# Changing an antibody Fv against a Streptomyces SH3 domain-containing protein

The target was an SH3 domain-containing protein from Streptomyces.

Target sequence: MGLAAAALLGGASVPAVAAPAASGASVLATCPDNNWYIADGRTGSSTTNGVNIRSGPSTGCTALGQAQASHNLRYDCYKYDSGYTWTHVLDRTTGISGWIRDDLLTDGGAYYLC

Starting Fv, numbered sequentially along each chain: VH: EVQLVESGGGLVQPGGSLKLSCAASGFTFSDYDMNWVRQAPGKGLEWVARIYDSLFNYDTYYADSVKDRFTISRDDSKNTAYLQMNNLKTEDTAVYYCARLGVRKDQPEDYWGQGTLVTVSS VL: QTVVTQEPSLTVSPGGTVTLTCGSSTGAITGGYGANWVQQKPGQAPRGLIGSTNKLLSGTPARFSGSLLGGKAALTLSGVQPEDEAEYYCLLEDRLVIVFGGGTKLTVL

This is the structural model for those sequences.
């Protein structure tokens, strides 16, 4: 499973990238990150095809599969990492679950923190 | 202008009950989670309870110190949140604030009422 | 149960710079956790200053900024004014429960 470059920013009306400054000191993301729960429960979609669903909320985490724009994604909760917010999703079309960066979701992802 | 106005505070004996109200205006009340936060005399802020909006089925959550004694509720047709407080103890003495806390990712603004005093005393 | 820790008090001269910190008992506050900052002046209701770690709320002076530093949330005041003398609370959300810090009393001398 390669790191496919996700298409850049969708026209999300909910802020997908309201991130802290990129230069802040941060703790590395956990890969895999299994510390999530269903706080939101809404569904949405990716901005483009080929959006990686990752094992943790970081581009350094392994891609477990991909969302296509037509897929139905259940949103669980979000985390911050490296200046971005990431939503844990269940891809209800494929059964794959994991983390997608919020700027790759058409509505900006989950509302509630994990 | 967002406004939150608490009422229903007063003096009550231990074991008694009170119901607080929070009248909201200046925003679409039904779109927001609501919270109660209290402050004992000379002490810091303590979160008490939250209630989600209808999008999240009005789910409720409570601080351990008040669980099973306090009930948060809302009536969206009246733009009002409530806190039913039962079996009150002296340590429940505080100013009670109604707040729209900016803890949802898409709603970062905080708004606070002026507070209502609850005194639990023999 | 999560405990949120802040300095009990800090002193700064007018025009100076001060940083208040906010730590969680559950571990480092990473980029994955939003922190909010609230100001309370004596005899007044609390007022929101910063949401989502670093977003200045309406009416918050530009001398306030929020960040993450060394696993803690931080509130920095640059060019402190006498009216900034207040108590400052941070709050964190942990599993839908909201936890306030103990508050920092900022004295401007």
């Amino acid at each position: 499973m390669g790191l496919a470059a996700a298409a850049l920013l969708g026209g999300a009306s909910v802020p997908a990238v309201a991130a802290p400054a990129a230069s802040g000191a941060s703790v590395l993301a956990t890969c895999p990150d299994n510390n999530w729960y269903i706080a939101d429960g809404r569904t949405g979609s990716s901005t483009t095809n080929g959006v990686n669903i990752r094992s943790g909320p970081s581009t350094g985490c392994t891609a477990l599969g991909q969302a296509q724009a037509s897929h139905n994604l259940r949103y669980d909760c979000y985390k911050y990492d490296s200046g971005y917010t990431w939503t844990h999703v269940l891809d209800r079309t494929t059964g794959i679950s994991g983390w997608i960066r919020d700027d790759l979701l058409t509505d900006g992802g989950a509302y509630y923190l994990c | 202008e967002v406004q939150l106005v608490e009422s229903g505070g007063g003096l009550v004996q231990p074991g008694g009950s009170l119901k607080l109200s929070c009248a909201a205006s200046g925003f679409t009340f039904s779109d927001y989670d609501m919270n109660w936060v209290r402050q004992a005399p000379g002490k810091g802020l303590e979160w008490v309870a939250r209630i989600y909006d209808s999008l999240f089925n009005y789910d409720t959550y409570y601080a351990d110190s008040v669980k099973d004694r306090f009930t948060i509720s809302r009536d969206d047709s009246k733009n009002t949140a409530y806190l039913q407080m039962n079996n009150l103890k002296t340590e429940d003495t505080a100013v009670y604030y109604c707040a729209r806390l900016g803890v949802r990712k898409d709603q970062p603004e905080d708004y606070w009422g002026q507070g209502t005093l609850v005194t639990v005393s023999s | 149960q999560t405990v949120v820790t802040q300095e009990p008090s800090l002193t700064v001269s007018p025009g100076g710079t001060v940083t208040l910190t906010c730590g969680s008992s559950t571990g480092a506050i990473t980029g994955g956790y939003g922190a909010n900052w609230v100001q309370q002046k004596p005899g007044q209701a609390p007022r929101g200053l910063i949401g989502s770690t670093n977003k200045l709320l309406s009416g918050t002076p530009a001398r306030f900024s929020g960040s993450l530093l060394g696993g803690k949330a931080a509130l920095t005041l640059s060019g402190v004014q006498p009216e900034d003398e207040a108590e400052y609370y941070c709050l964190l959300e942990d599993r839908l429960v909201i936890v306030f810090g103990g508050g920092t009393k900022l004295t401007v001398l």

All structures and binding outcomes described here were predicted by computer, and none was measured.

## 1. Heavy-chain K105L and light-chain T30S

Heavy-chain K105L with light-chain T30S was predicted to impair binding relative to the starting design, which was kept. K105 had formed a salt bridge with target D102, hydrogen-bonded to the target backbone at G108, A110 and Y111, and packed against target Y78, T85 and Y111. Light-chain T30 had rested on target V27. The mutant could not be placed reliably. Losing lysine's charged tip was a plausible cost, but the serine may also have contributed.

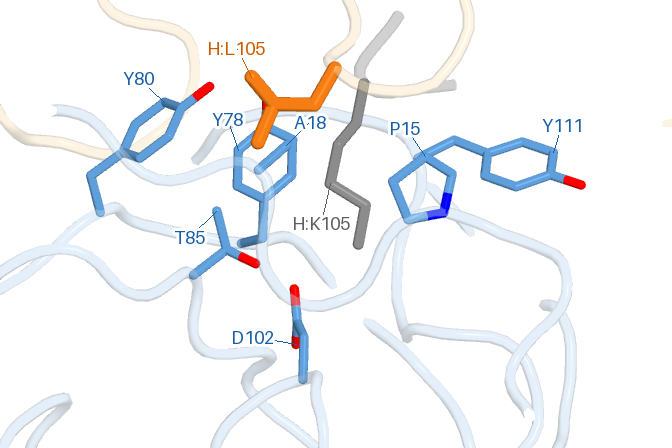
Heavy-chain K105L overlaid on the earlier pose near target Y78, T85, D102 and Y111, with the old side chain gray, the new one orange and target residues blue. In every panel, a dashed line is a polar contact in that particular model; the description keeps to bonds found in a majority of the models.

## 2. Heavy-chain R50N, F56Y and V103A

The modelled interaction got weaker with heavy-chain R50N, F56Y and V103A, so they were dropped. F56 had packed against target D40, Y111 and Y112, whereas R50 had only grazed target Y112, and V103 target Y78 and Y111. Tyrosine's hydroxyl may have fitted poorly at position 56, but no dependable structure emerged to show this.

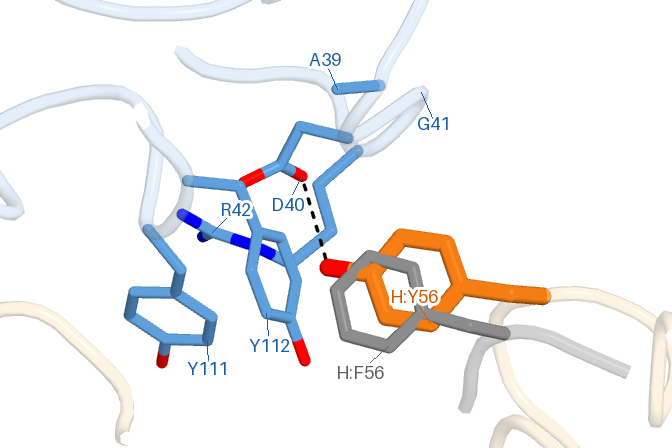
Heavy-chain F56Y beside target D40, R42, Y111 and Y112.

## 3. Light-chain S52W and N54I

Light-chain S52W and N54I together were expected to hurt, and the starting design stayed. S52 had lightly touched target Y80, and N54 had lain against target P20. Both changes replaced polar side chains with more hydrophobic ones, and tryptophan added considerable bulk. Crowding was possible, although the mutant's position was too uncertain to tell.

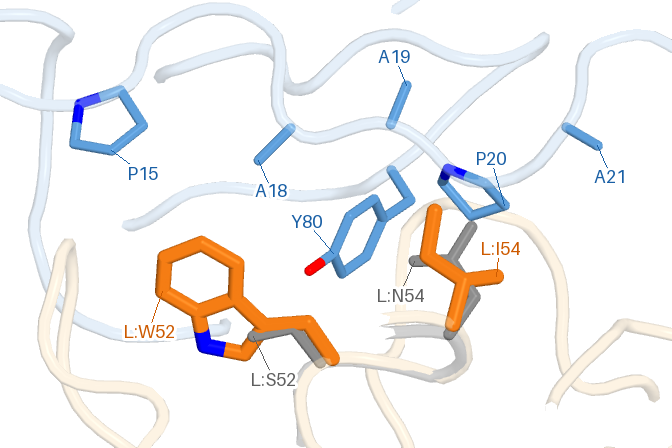
Light-chain S52W and N54I overlaid on the earlier pose near target P20 and Y80.

## 4. Heavy-chain R104W

On its own, heavy-chain R104W was inferior by the score and was discarded. The arginine had packed along target Y111 and Y112 and hydrogen-bonded to Y112. No reliable pose was found with tryptophan. The result suggested that a long, flexible, charged side chain suited these tyrosines better than a broad, rigid ring.

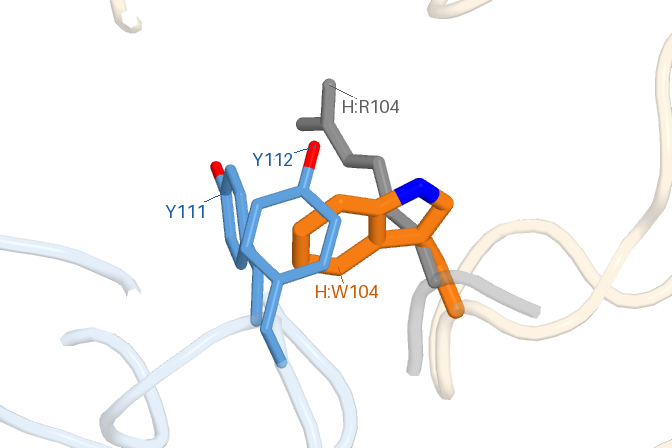
Heavy-chain R104W superimposed on the earlier pose beside target Y111 and Y112.

## 5. Heavy-chain R50W and D53S, light-chain D94H

Combining heavy-chain R50W and D53S with light-chain D94H was predicted to improve binding, and this mutant became the best design so far. W50 packed against target Y112, which arginine had scarcely reached. H94 hydrogen-bonded to the backbone of target C114, whereas aspartate had made no lasting contact. Neither residue at position 53 steadily touched the target.

The binder shifted, bringing heavy-chain F56 against target R42 and breaking the hydrogen bond from heavy-chain R104 to target Y112. The new packing and the histidine's bond were both plausible benefits, but their contributions could not be separated.

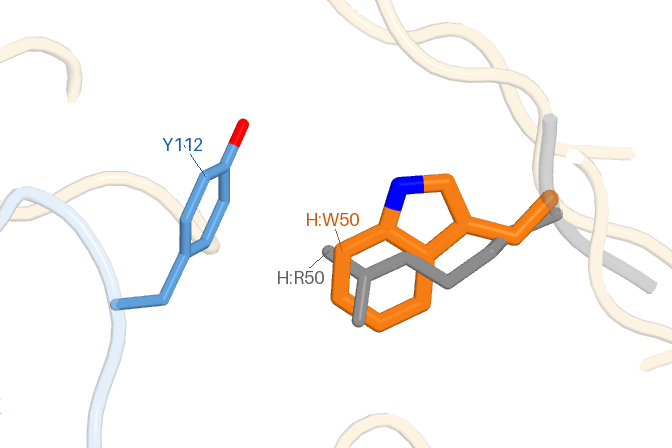
Heavy-chain R50W next to target Y112.

## 6. Heavy-chain D106A, light-chain N54V and H94L

With heavy-chain D106A and light-chain N54V and H94L, the modelled interaction got weaker than in mutant 5, which was retained. A106 still packed against target Y111, and V54 exchanged a faint touch on target S23 for packing on P20. Leucine's side chain could not replace histidine's hydrogen bond to target C114 and only brushed target L113.

As the pose moved, target Y80 gained contacts with heavy-chain V103 and light-chain G32 and S52. However, target Y112 lost its hydrogen bond to heavy-chain D33 and its packing with W50, and heavy-chain F56 left target D40. These losses may have outweighed the gains.

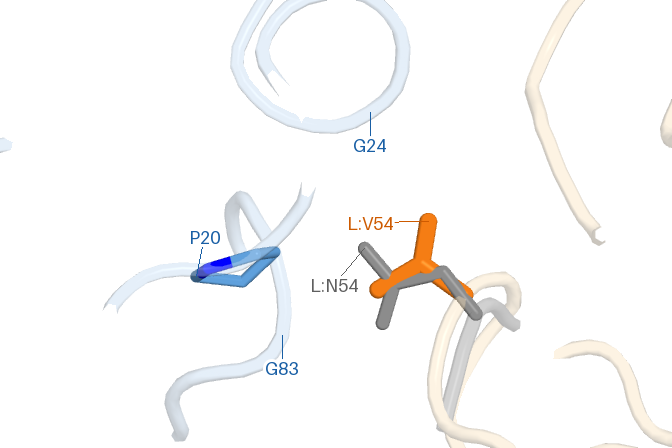
Light-chain N54V near target P20, G24 and G83, with the old binder overlaid on the new pose.

## 7. Heavy-chain D33Y and F56W, light-chain S52R

Heavy-chain D33Y and F56W plus light-chain S52R were expected to hurt greatly and were not kept. D33 had hydrogen-bonded to and packed against target Y112, F56 had nestled among target D40, R42, Y111 and Y112, and S52 had grazed target Y80. Enlarging two neighbors of Y112 could have overfilled that site, though the mutant yielded no trustworthy pose.

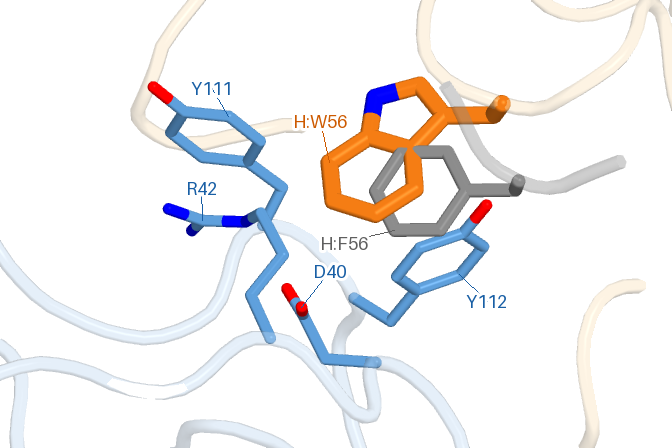
Heavy-chain F56W among target D40, R42, Y111 and Y112.

## 8. Heavy-chain W50F and R104V, light-chain S52V

The mutant carrying heavy-chain W50F and R104V with light-chain S52V was far inferior by the score, leaving mutant 5 in place. W50 had lain against target Y112 and R104 against both Y111 and Y112, while S52 had hardly touched target Y80. The new arrangement was uncertain, but the smaller heavy-chain residues may have left the tyrosine pair poorly covered.

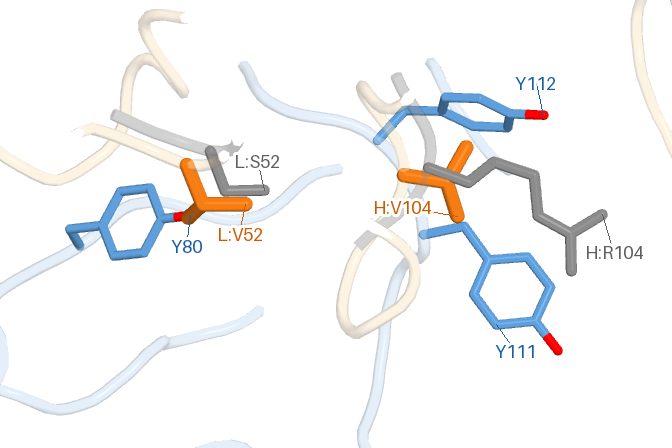
Heavy-chain R104V and light-chain S52V overlaid on the earlier pose with target Y80, Y111 and Y112.

## 9. Heavy-chain L55K, light-chain G32R and N54R

Heavy-chain L55K with light-chain G32R and N54R was predicted to impair binding and was set aside. In the shifted pose, K55 packed against target R42 as leucine had, and position 54 lost its faint contact with target S23. G32 had skimmed target K79, L113 and C114; R32 hydrogen-bonded to target T30 and packed against target K79, bringing like charges close together. That repulsion may have offset the new bond.

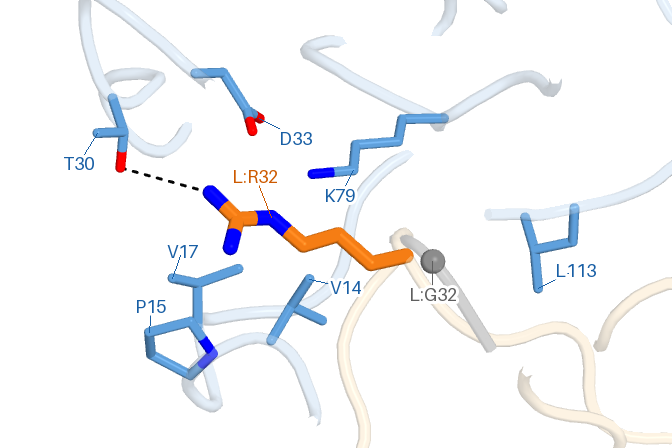
Light-chain G32R near target T30, D33, K79 and L113, with the old binder superimposed on the new pose.

## 10. Heavy-chain L55Q and D106I, light-chain R95Y

After heavy-chain L55Q and D106I and light-chain R95Y, the modelled interaction got much weaker, and mutant 5 remained the best design so far. L55 had packed against target R42 and D106 against target Y111. R95 had hydrogen-bonded to target N35 while lying along Y37. A rigid tyrosine might not manage both roles, but without a reliable structure the cause stayed open.

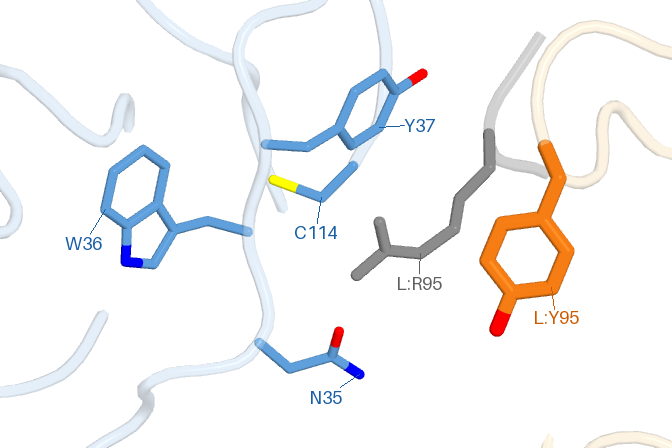
Light-chain R95Y overlaid on the earlier pose beside target N35, W36, Y37 and C114.

## 11. Light-chain L96Q

The single change light-chain L96Q was expected to help, making this the best design so far. Leucine had packed against target Y37. With a shift in pose, glutamine kept that packing and added a hydrogen bond to the same residue. Its polar amide probably explained the benefit, since a tyrosine can take part in both kinds of contact.

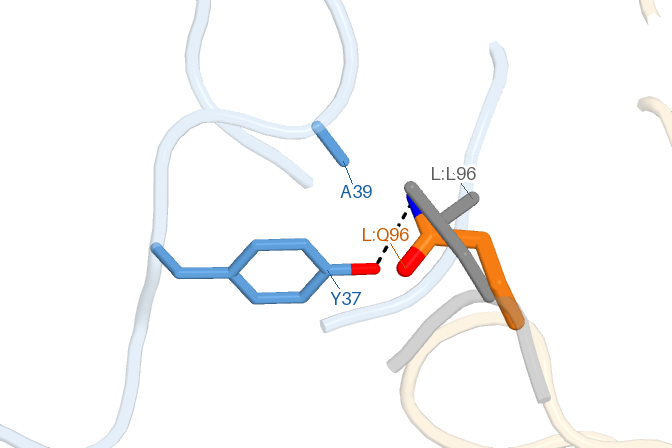
Light-chain L96Q beside target Y37 and A39.

## 12. Heavy-chain W50Y and D106E, light-chain S52H

Heavy-chain W50Y and D106E with light-chain S52H were predicted to impair binding severely, so mutant 11 was kept. Y50 only grazed target Y112, E106 lost aspartate's packing on target Y111, and H52 touched target Y80 as lightly as serine had.

The binder moved, gaining packing between heavy-chain L55 and target Y111 and a backbone hydrogen bond from light-chain R95 to target Y37. Light-chain G31 and H94 lost their hydrogen bonds to target Y80 and C114, respectively, and light-chain E93 came off target L113. The cost therefore seemed to be spread across both chains.

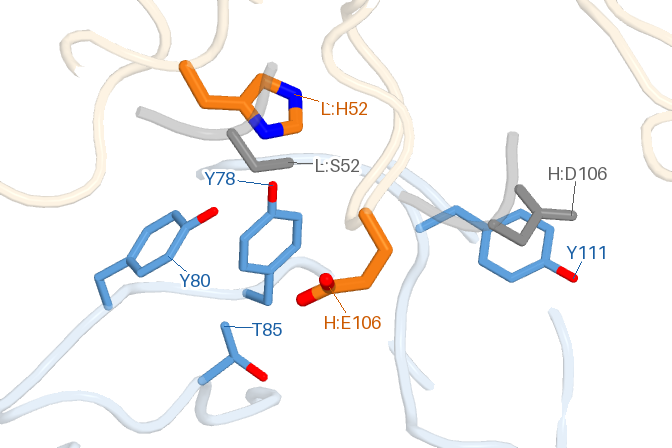
Light-chain S52H and heavy-chain D106E with target Y78, Y80, T85 and Y111.

## 13. Light-chain G31R, Y33F and G34A

Light-chain G31R, Y33F and G34A gave a mutant that was inferior by the score and was not carried forward. Position 31 traded a backbone hydrogen bond with target Y80 for packing on target A29. F33 still grazed target Y80 but no longer L113, and position 34 went from brushing L113 to packing against Y80. The shift also pulled light-chain E93 off target L113. Replacing two glycines may have restricted the loop's shape.

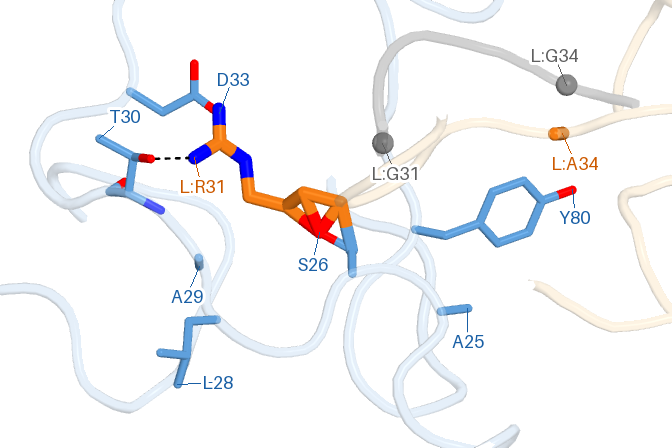
Light-chain G31R and G34A near target A29 and Y80, with the old binder overlaid on the new pose.

## 14. Heavy-chain Y52L and light-chain E93D

With heavy-chain Y52L and light-chain E93D, the modelled interaction got stronger than in mutant 11, and both changes were kept. Each smaller side chain retained its packing partner: target Y112 for L52 and target L113 for D93.

The pose adjusted so that heavy-chain D33 and light-chain Q96 packed against target Y112, with Q96 giving up its packing on target Y37. The backbone hydrogen bond to target Y80 passed from light-chain G31 to G32. Reduced bulk may have allowed a closer fit around Y112, though neither change was tested alone.

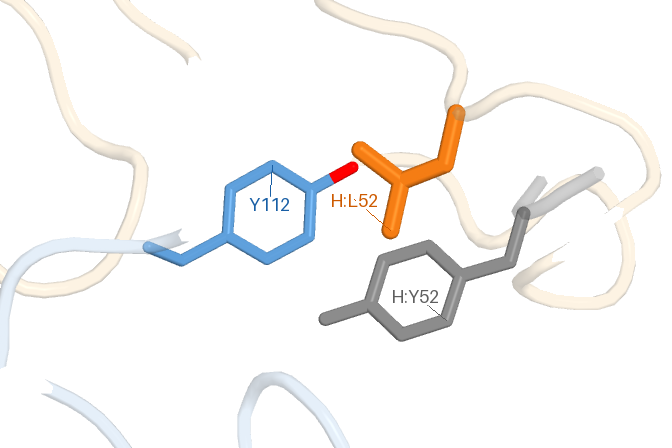
Heavy-chain Y52L beside target Y112.

## What the predictions favored

Mutant 14 was the best overall and was far superior to the start by the score. It carried heavy-chain R50W, Y52L and D53S and light-chain E93D, D94H and L96Q, and its interface was predicted with confidence.

Final sequence: VH: EVQLVESGGGLVQPGGSLKLSCAASGFTFSDYDMNWVRQAPGKGLEWVAWILSSLFNYDTYYADSVKDRFTISRDDSKNTAYLQMNNLKTEDTAVYYCARLGVRKDQPEDYWGQGTLVTVSS VL: QTVVTQEPSLTVSPGGTVTLTCGSSTGAITGGYGANWVQQKPGQAPRGLIGSTNKLLSGTPARFSGSLLGGKAALTLSGVQPEDEAEYYCLLDHRQVIVFGGGTKLTVL

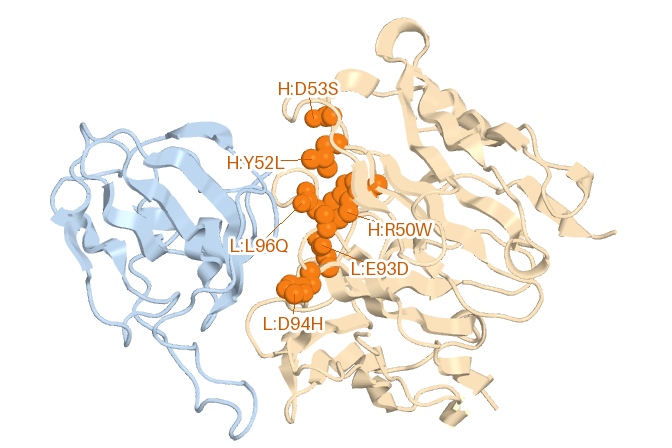
The final complex, with the target pale blue, the binder pale orange and side chains that differ from the start as orange spheres.

The predictions favored a close fit around target Y111 and Y112. The heavy chain supplied aromatic W50 and F56, aliphatic L52, hydrogen-bonding D33, flexible R104 and short D106. Heavy-chain K105 added a positive charge for target D102 and bonds to the target backbone, while heavy-chain L55 rested on target R42.

In the light chain, they favored side chains able to both pack and hydrogen-bond, with R95 at target N35 and Y37, and Q96 at target Y37 and Y112. Smaller light-chain residues also suited the site: G32 and S52 bonded to target Y80, and D93 packed against target L113.

The predictions disfavored mutants that removed the heavy-chain K105 charge, shrank heavy-chain W50, enlarged heavy-chain F56 or light-chain S52, replaced the light-chain glycines at 31, 32 and 34, or put positive charge beside target K79. Those lessons came from combined changes and remained tentative. Only the preferences for arginine over tryptophan at heavy-chain 104 and glutamine over leucine at light-chain 96 were isolated.